Researcher: The target is a bacterial toxin, with this sequence: MAFYWNEDKNKQLKNQRAISFERIVVAIEEGHLIDVFENPNKEKYQNQLIMIVDIDGYAVCVPCVKEDNGDYFLKTLFPSRKYTKVYDLGGNK

The starting nanobody, numbered sequentially along its chain, is: EVQLVESGGRLVRTGGSLRLSCAASGFTVDDYSMGWFRQAPGKEREVVAAIFPFTDITWHADFVKGRFTISRDNAKNTVYLQMNSLKPEDTAVYYCAASRPARGPGFRRFAYWGQGTQVTVSS

The two are predicted to dock like this:
């Protein structure tokens, strides 16, 4: 399986949030994936999954789509104070 | 009712291979985080491997990396642990476990457990 993304979005995320999709992939490979669930808003976000990834003790939400070939398109990422608390991560708040 | 039934544990020689099965009923394994744990006599239960809901993403403990592989067969509602290159220190009771459904945030610990299957690795 492979991960892929829009590179312009990746550059925007690096600039705005100091987190890249490459950093997400490395974290998953290192065993820092915490949870996966379907987007609750299925009407607007059909077939979208939310990956919760631990980045330095903080929960980062990664909306993505699983492709038929088993690859994952990473759409965006955002850190979440809510999910950091839900998963009891020890990051700086 | 939720049930997890492990099978496949037996006596094997060092260097041998074994596949454990965990048949689930009362829920769909693809919707849950599924894991294998083990406990040797006098030791704490430890996580061996996990597979994440809706994905083929897996996690393996460092002490089994390259030797054990967790997998899932959704058609059979079954999770497997393929164990290769077995060592005497792999001797333990192996448990299948499931977390609560991944329909939103909330997973913190495995809530459902099987009865265990004994794996014994002889010298």
């Amino acid at each position: 399986m492979a991960f892929y993304w829009n590179e312009d979005k990746n550059k925007q995320l690096k600039n705005q949030r100091a987190i890249s999709f490459e950093r997400i992939v490395v974290a998953i490979e290192e065993g820092h994936l915490i949870d996966v669930f379907e987007n609750p808003n299925k009407e607007k976000y059909q077939n979208q999954l939310i990956m919760i990834v631990d980045i330095d003790g903080y929960a980062v939400c990664v909306p993505c789509v699983k492709e038929d070939n088993g690859d994952y398109f990473l759409k965006t990422l955002f850190p979440s104070r809510k999910y950091t608390k839900v998963y009891d991560l020890g990051g700086n708040k | 009712e939720v049930q997890l039934v492990e099978s496949g544990g037996r006596l094997v020689r060092t260097g041998g291979s074994l596949r454990l099965s965990c048949a689930a009923s009362g829920f769909t394994v693809d919707d849950y985080s599924m894991g294998w744990f083990r406990q040797a006599p006098g030791k704490e239960r430890e996580v061996v491997a996990a597979i994440f809901p809706f994905t083929d993403i897996t996690w393996h403990a460092d002490f089994v990396k390259g030797r054990f592989t967790i997998s899932r067969d959704n058609a059979k509602n079954t999770v497997y642990l393929q164990m290769n290159s077995l060592k005497p220190e792999d001797t333990a009771v192996y448990y299948c476990a499931a977390s609560r459904p991944a329909r939103g945030p909330g997973f913190r610990r495995f809530a459902y457990w099987g009865q265990g299957t004994q794996v014994t690795v002889s010298s």

Modeller: All structures and mutation effects here are inferred from computational predictions, not measured.

Researcher: Say we engineer p.Phe52Gln into the binder's CDR2. Gain, loss, or no real change in binding?

Modeller: A large predicted loss. Phe52 lies against target Leu33, Ile34 and Asp35, and with glutamine no reliable complex emerges. A flexible, polar amide probably cannot replace the ring's broad nonpolar face.

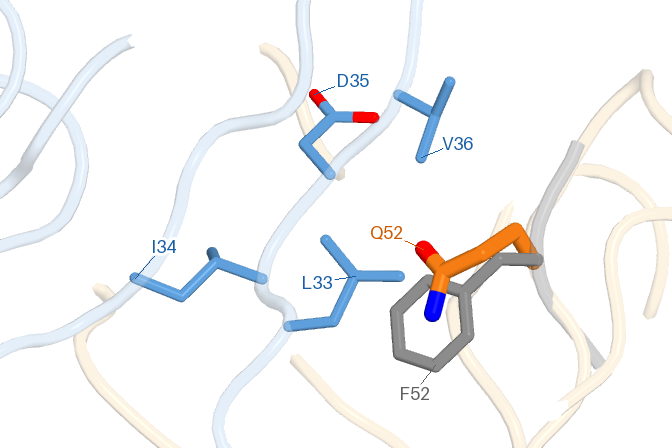
The p.Phe52Gln site, with the old side chain gray, the new one orange, and target Leu33, Ile34, Asp35 and Val36 blue. These views use one predicted model apiece and draw its polar contacts as dashes; the description keeps to bonds found in a majority of the models.

Researcher: Where does p.Phe52Asn stand relative to the current lead, still the starting design?

Modeller: Far behind in predicted binding, again with no dependable placement. Asparagine is shorter than glutamine and also polar, so it likely covers the patch around target Leu33 poorly.

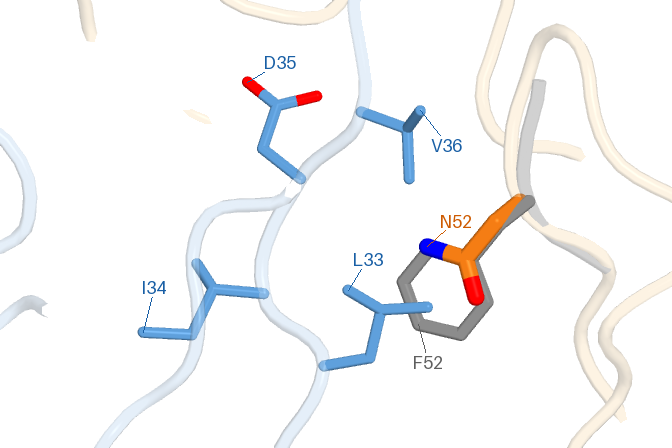
The p.Phe52Asn site beside target Leu33 through Val36.

Researcher: Is p.Phe52Ile predicted to be an improvement?

Modeller: No, a big step backward, and the binding arrangement becomes uncertain. Being hydrophobic is apparently insufficient: a side chain that branches next to the backbone may fit badly where a flat ring sits.

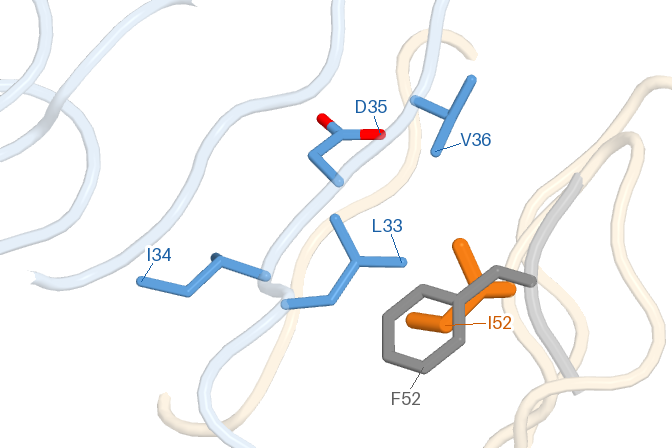
The p.Phe52Ile site beside target Leu33 through Val36.

Researcher: Would the nanobody bind better or worse after p.Phe54Ile, also in CDR2?

Modeller: Worse, by the prediction. Phe54 rests against target Phe37, Glu38 and Leu49, whereas isoleucine keeps only Phe37. The binder shifts and picks up contacts, including a salt bridge from its Asp56 to target Lys66, while its Pro105 leaves target Phe37 and Tyr83. The ring's reach seems to matter.

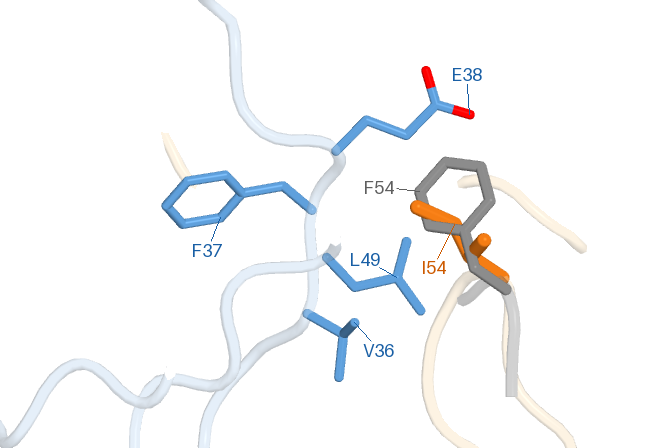
The p.Phe54Ile site with target Val36, Phe37, Glu38 and Leu49.

Researcher: Is binding better after p.Thr55Ile, next door, or not?

Modeller: Not better; predicted binding is about unchanged. Threonine contacts target Val36 and Tyr72, and isoleucine trades Val36 for Met1 and Phe3. Backbone hydrogen bonds also appear from binder Phe54 to target Tyr72, and from binder Gly106 and Phe107 to target Asp35. These bring no net advantage, so Thr55 stays.

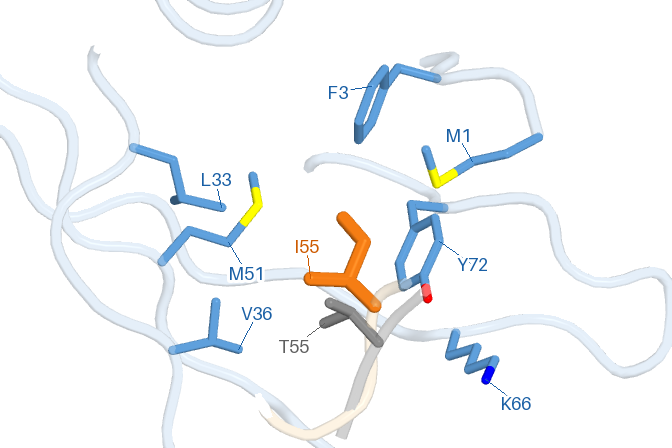
The p.Thr55Ile site with target residues including Met1, Phe3, Val36 and Tyr72.

Researcher: Say we introduce p.Phe52Leu/p.Pro105Ser, spanning CDR2 and CDR3. Gain, loss, or no real change?

Modeller: A predicted loss. Leucine retains target Leu33 but gives up Ile34 and Asp35. Serine exchanges proline's contacts with target Phe37, Tyr83 and Tyr87 for a hydrogen bond between its backbone and that of target Val86. Thinner coverage at 52 is a plausible cause, but the two mutations' effects cannot be separated.

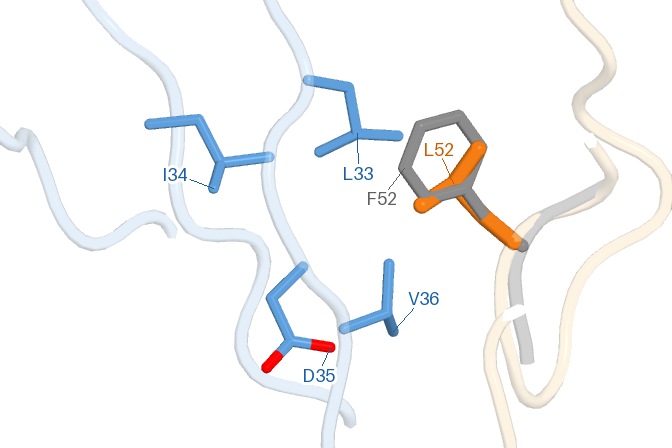
The p.Phe52Leu site beside target Leu33 through Val36.

Researcher: Where does p.Ile57Leu, in CDR2, stand against the current lead?

Modeller: Behind it in modelled binding. Ile57 nestles among target Met1, Ile28, Leu33 and Met51; leucine reaches only Met1 and Leu33. Binder Thr55 also loses target Val36, and new CDR3 hydrogen bonds do not make up the difference. The side chains are the same size, so this hydrophobic patch probably discriminates by shape.

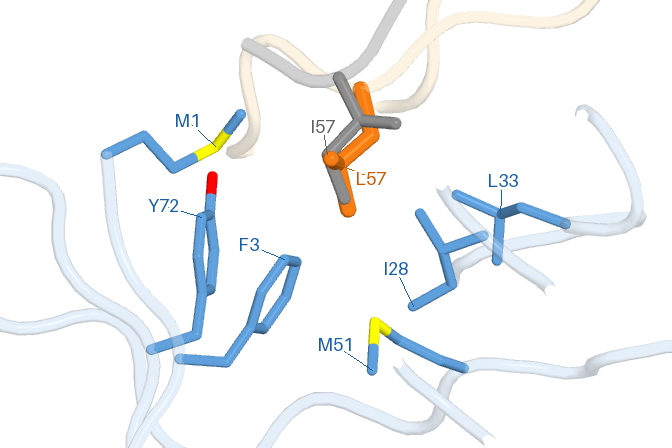
The p.Ile57Leu site with target residues including Met1, Ile28, Leu33 and Met51.

Researcher: Is p.Gly104Val/p.Phe107Tyr, in CDR3, predicted to be an improvement?

Modeller: No, roughly equal, and neither is kept. Gly104 only grazes target Asp35 and Phe37, and valine finds no stable partner. Phe107 brushes target Asp35, while tyrosine brushes Val86. Both side chains seem too peripheral to add much.

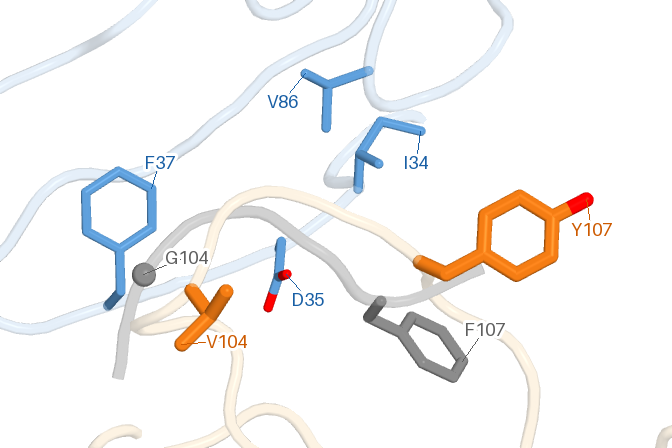
The p.Gly104Val/p.Phe107Tyr sites with target Ile34, Asp35, Phe37 and Val86.

Researcher: Would it bind better or worse after p.Phe54Gly?

Modeller: Much worse, the prediction says, with no trustworthy complex. Glycine removes the whole side chain that meets target Phe37, Glu38 and Leu49, and may also loosen CDR2.

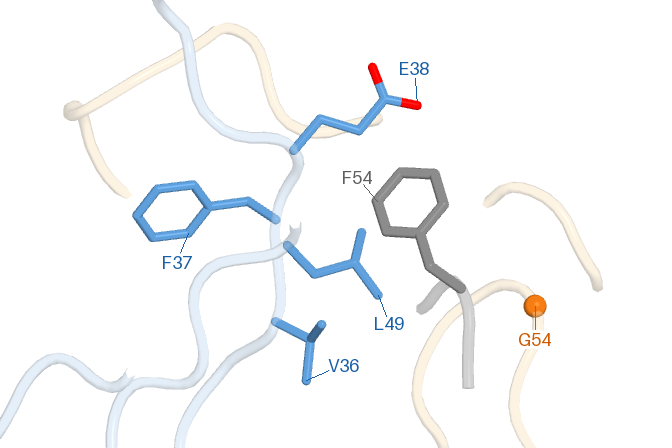
The p.Phe54Gly site with target Val36, Phe37, Glu38 and Leu49.

Researcher: Is binding better after p.Pro105Ile, or not?

Modeller: Not better; it is expected to be similar, so the starting design remains the current lead. Proline's contacts with target Phe37, Tyr83 and Tyr87 give way to a glancing touch on Val86. The binder repositions, pairing its Asp56 with target Lys66 and bringing its Ile57 against target Phe3 and Tyr72, which may compensate.

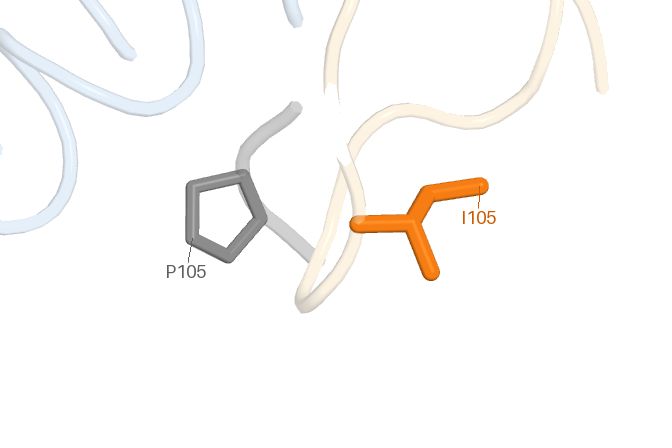
The p.Pro105Ile site, with the old binder laid onto the new pose.

Researcher: Say we engineer in p.Pro53Ala/p.Ala102Gly. Gain, loss, or no real change?

Modeller: A large predicted gain, and this becomes the current lead. Position 53 in CDR2 now only skims target Val36, and position 102 in CDR3 likewise eases off target Phe37. Binder Pro105 loses Phe37, while binder Asp56 gains the salt bridge to target Lys66. That bridge also appears in variants that do not improve, so contacts alone do not explain this. The smaller residues may let the loops settle better, though this variant cannot apportion credit.

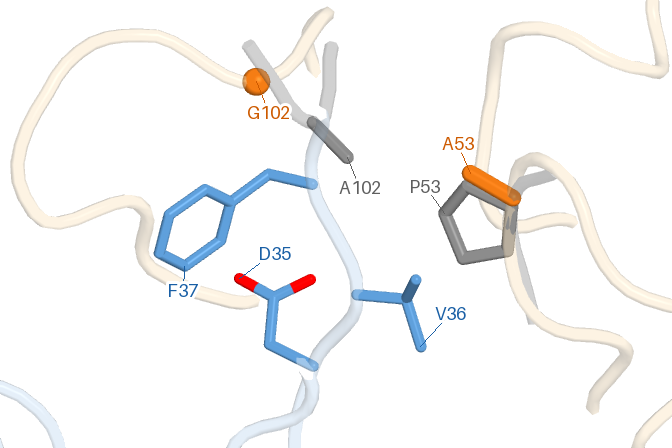
The p.Pro53Ala/p.Ala102Gly sites with target Asp35, Val36 and Phe37.

Researcher: Where does p.Phe54Glu stand relative to this new lead?

Modeller: Far behind in predicted binding, without a credible docked structure. Here Phe54 touches target Val36, Phe37, Glu38 and Leu49. Glutamate would put a negative charge on a largely nonpolar surface, where Glu38 could also repel it.

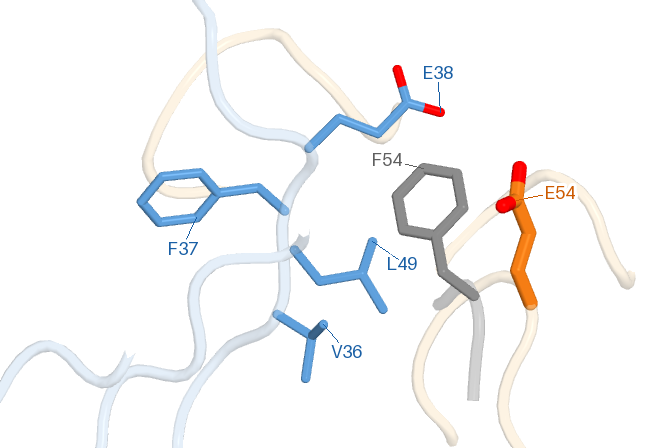
The p.Phe54Glu site with target Val36, Phe37, Glu38 and Leu49.

Researcher: Is p.Thr55Ile predicted to be an improvement in this background?

Modeller: No, a big step backward. Isoleucine again trades target Val36 for Met1 and Phe3, keeping Tyr72. This time binder Asp56 loses its salt bridge to target Lys66 and its backbone hydrogen bond to target Tyr72, and binder Ile57 loses target Met51. A previously neutral mutation now appears to disturb its neighbours.

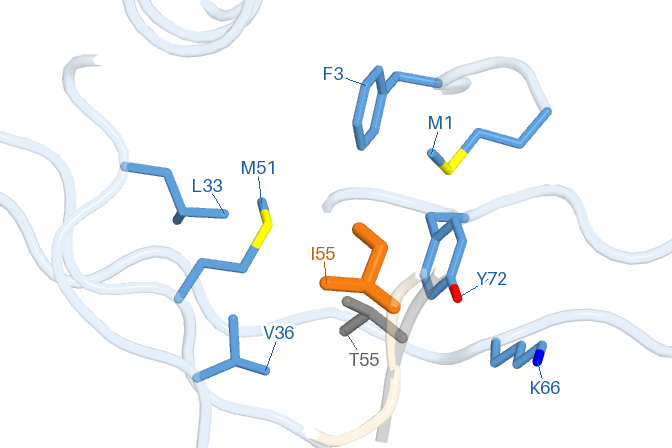
The p.Thr55Ile site with target residues including Met1, Phe3, Met51, Lys66 and Tyr72.

Researcher: Would it bind better or worse after p.Pro105Gly?

Modeller: Better, as modelled, and the mutation joins the current lead. Proline by now only brushes target Val86 and Tyr87, and glycine just grazes Tyr87, so little is sacrificed. Binder Phe107 gains a main-chain hydrogen bond with the backbone of target Ile34. Removing proline's constraint plausibly lets CDR3 align with that strand.

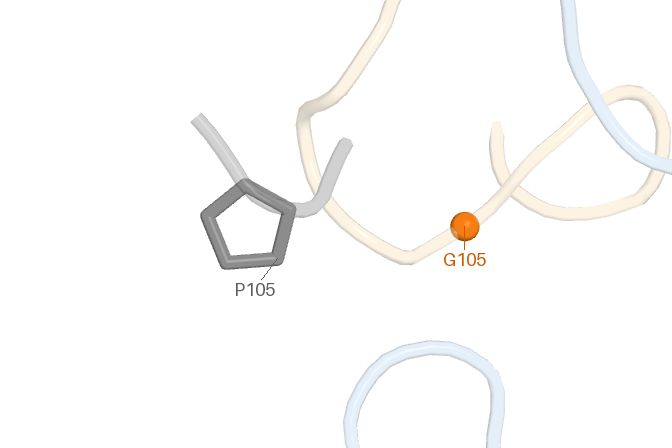
The p.Pro105Gly site, with the old binder laid onto the new pose.

Researcher: Is binding better after p.Gly102Val, or not?

Modeller: Not. It is predicted to be far worse. In the current lead, Gly102 makes a backbone hydrogen bond to target Asp35. Valine holds no lasting contact, and binder Pro101 comes off target Phe37. New backbone hydrogen bonds from binder Gly104 and Gly106 to target Tyr87 and Asp35, respectively, suggest a rearranged loop but do not rescue it.

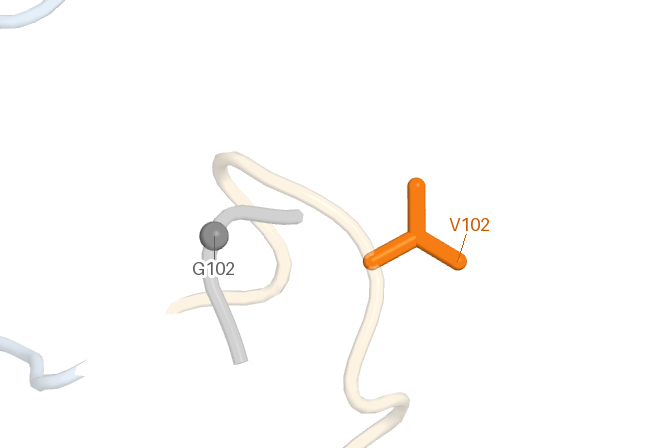
The p.Gly102Val site, with the old binder laid onto the new pose.

Researcher: Say we restore alanine with p.Gly102Ala. Gain, loss, or no real change?

Modeller: A large predicted loss. Alanine leans on target Phe37 in place of the bond to Asp35, and binder Phe107 loses its backbone bond with target Ile34. This isolates the value of Gly102 in this background: even a methyl group seems to disrupt the loop's fit.

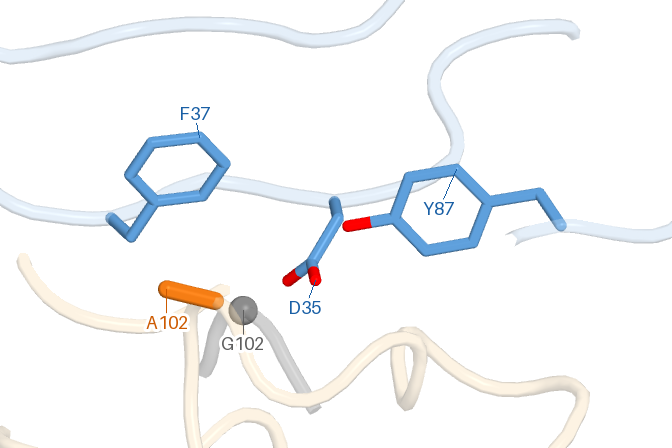
The p.Gly102Ala site with target Asp35, Phe37 and Tyr87.

Researcher: Where does p.Gly102Phe stand relative to the current lead?

Modeller: Behind it in predicted binding. The bond to target Asp35 goes, and the ring finds no consistent partner. The contacts do not explain why it costs less than alanine or valine. Since the penalty does not track size, glycine's backbone freedom may be what matters.

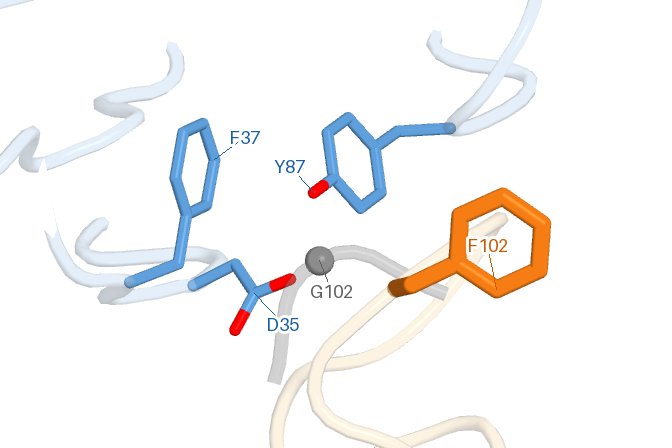
The p.Gly102Phe site with target Asp35, Phe37 and Tyr87.

Researcher: Which design is best overall?

Modeller: The p.Pro53Ala/p.Ala102Gly/p.Pro105Gly variant, which has a confidently modelled interface and far better predicted binding than the start: EVQLVESGGRLVRTGGSLRLSCAASGFTVDDYSMGWFRQAPGKEREVVAAIFAFTDITWHADFVKGRFTISRDNAKNTVYLQMNSLKPEDTAVYYCAASRPGRGGGFRRFAYWGQGTQVTVSS

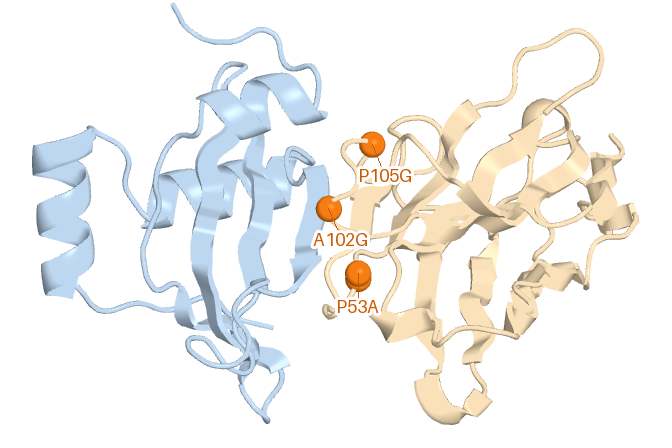
The final complex, with the target pale blue, the binder pale orange, and side chains that differ from the start as orange spheres.

Researcher: What does this target want from a binder?

Modeller: The predictions favor a CDR2 that supplies well-shaped hydrophobic side chains: Phe52 over target Leu33 through Val36, Phe54 against target Phe37, Glu38 and Leu49, and Ile57 beside target Met1, Phe3 and Leu33. Between them, compact Thr55 meets target Val36 and Tyr72, and acidic Asp56 pairs with target Lys66. Binder Trp59 and Pro101 contact target Gly31 and Phe37, respectively, although they, like Asp56, are untested by mutation.

In CDR3, the predictions favor glycine at 102 and 105, with backbone hydrogen bonds from Gly102 to target Asp35 and from Phe107 to target Ile34. Binder Ala53 is retained, but its own contribution is unknown. They disfavor polar or aliphatic replacements for either CDR2 phenylalanine, glycine at 54, leucine at 57, isoleucine at 55 in the improved background, and every side chain tried at 102.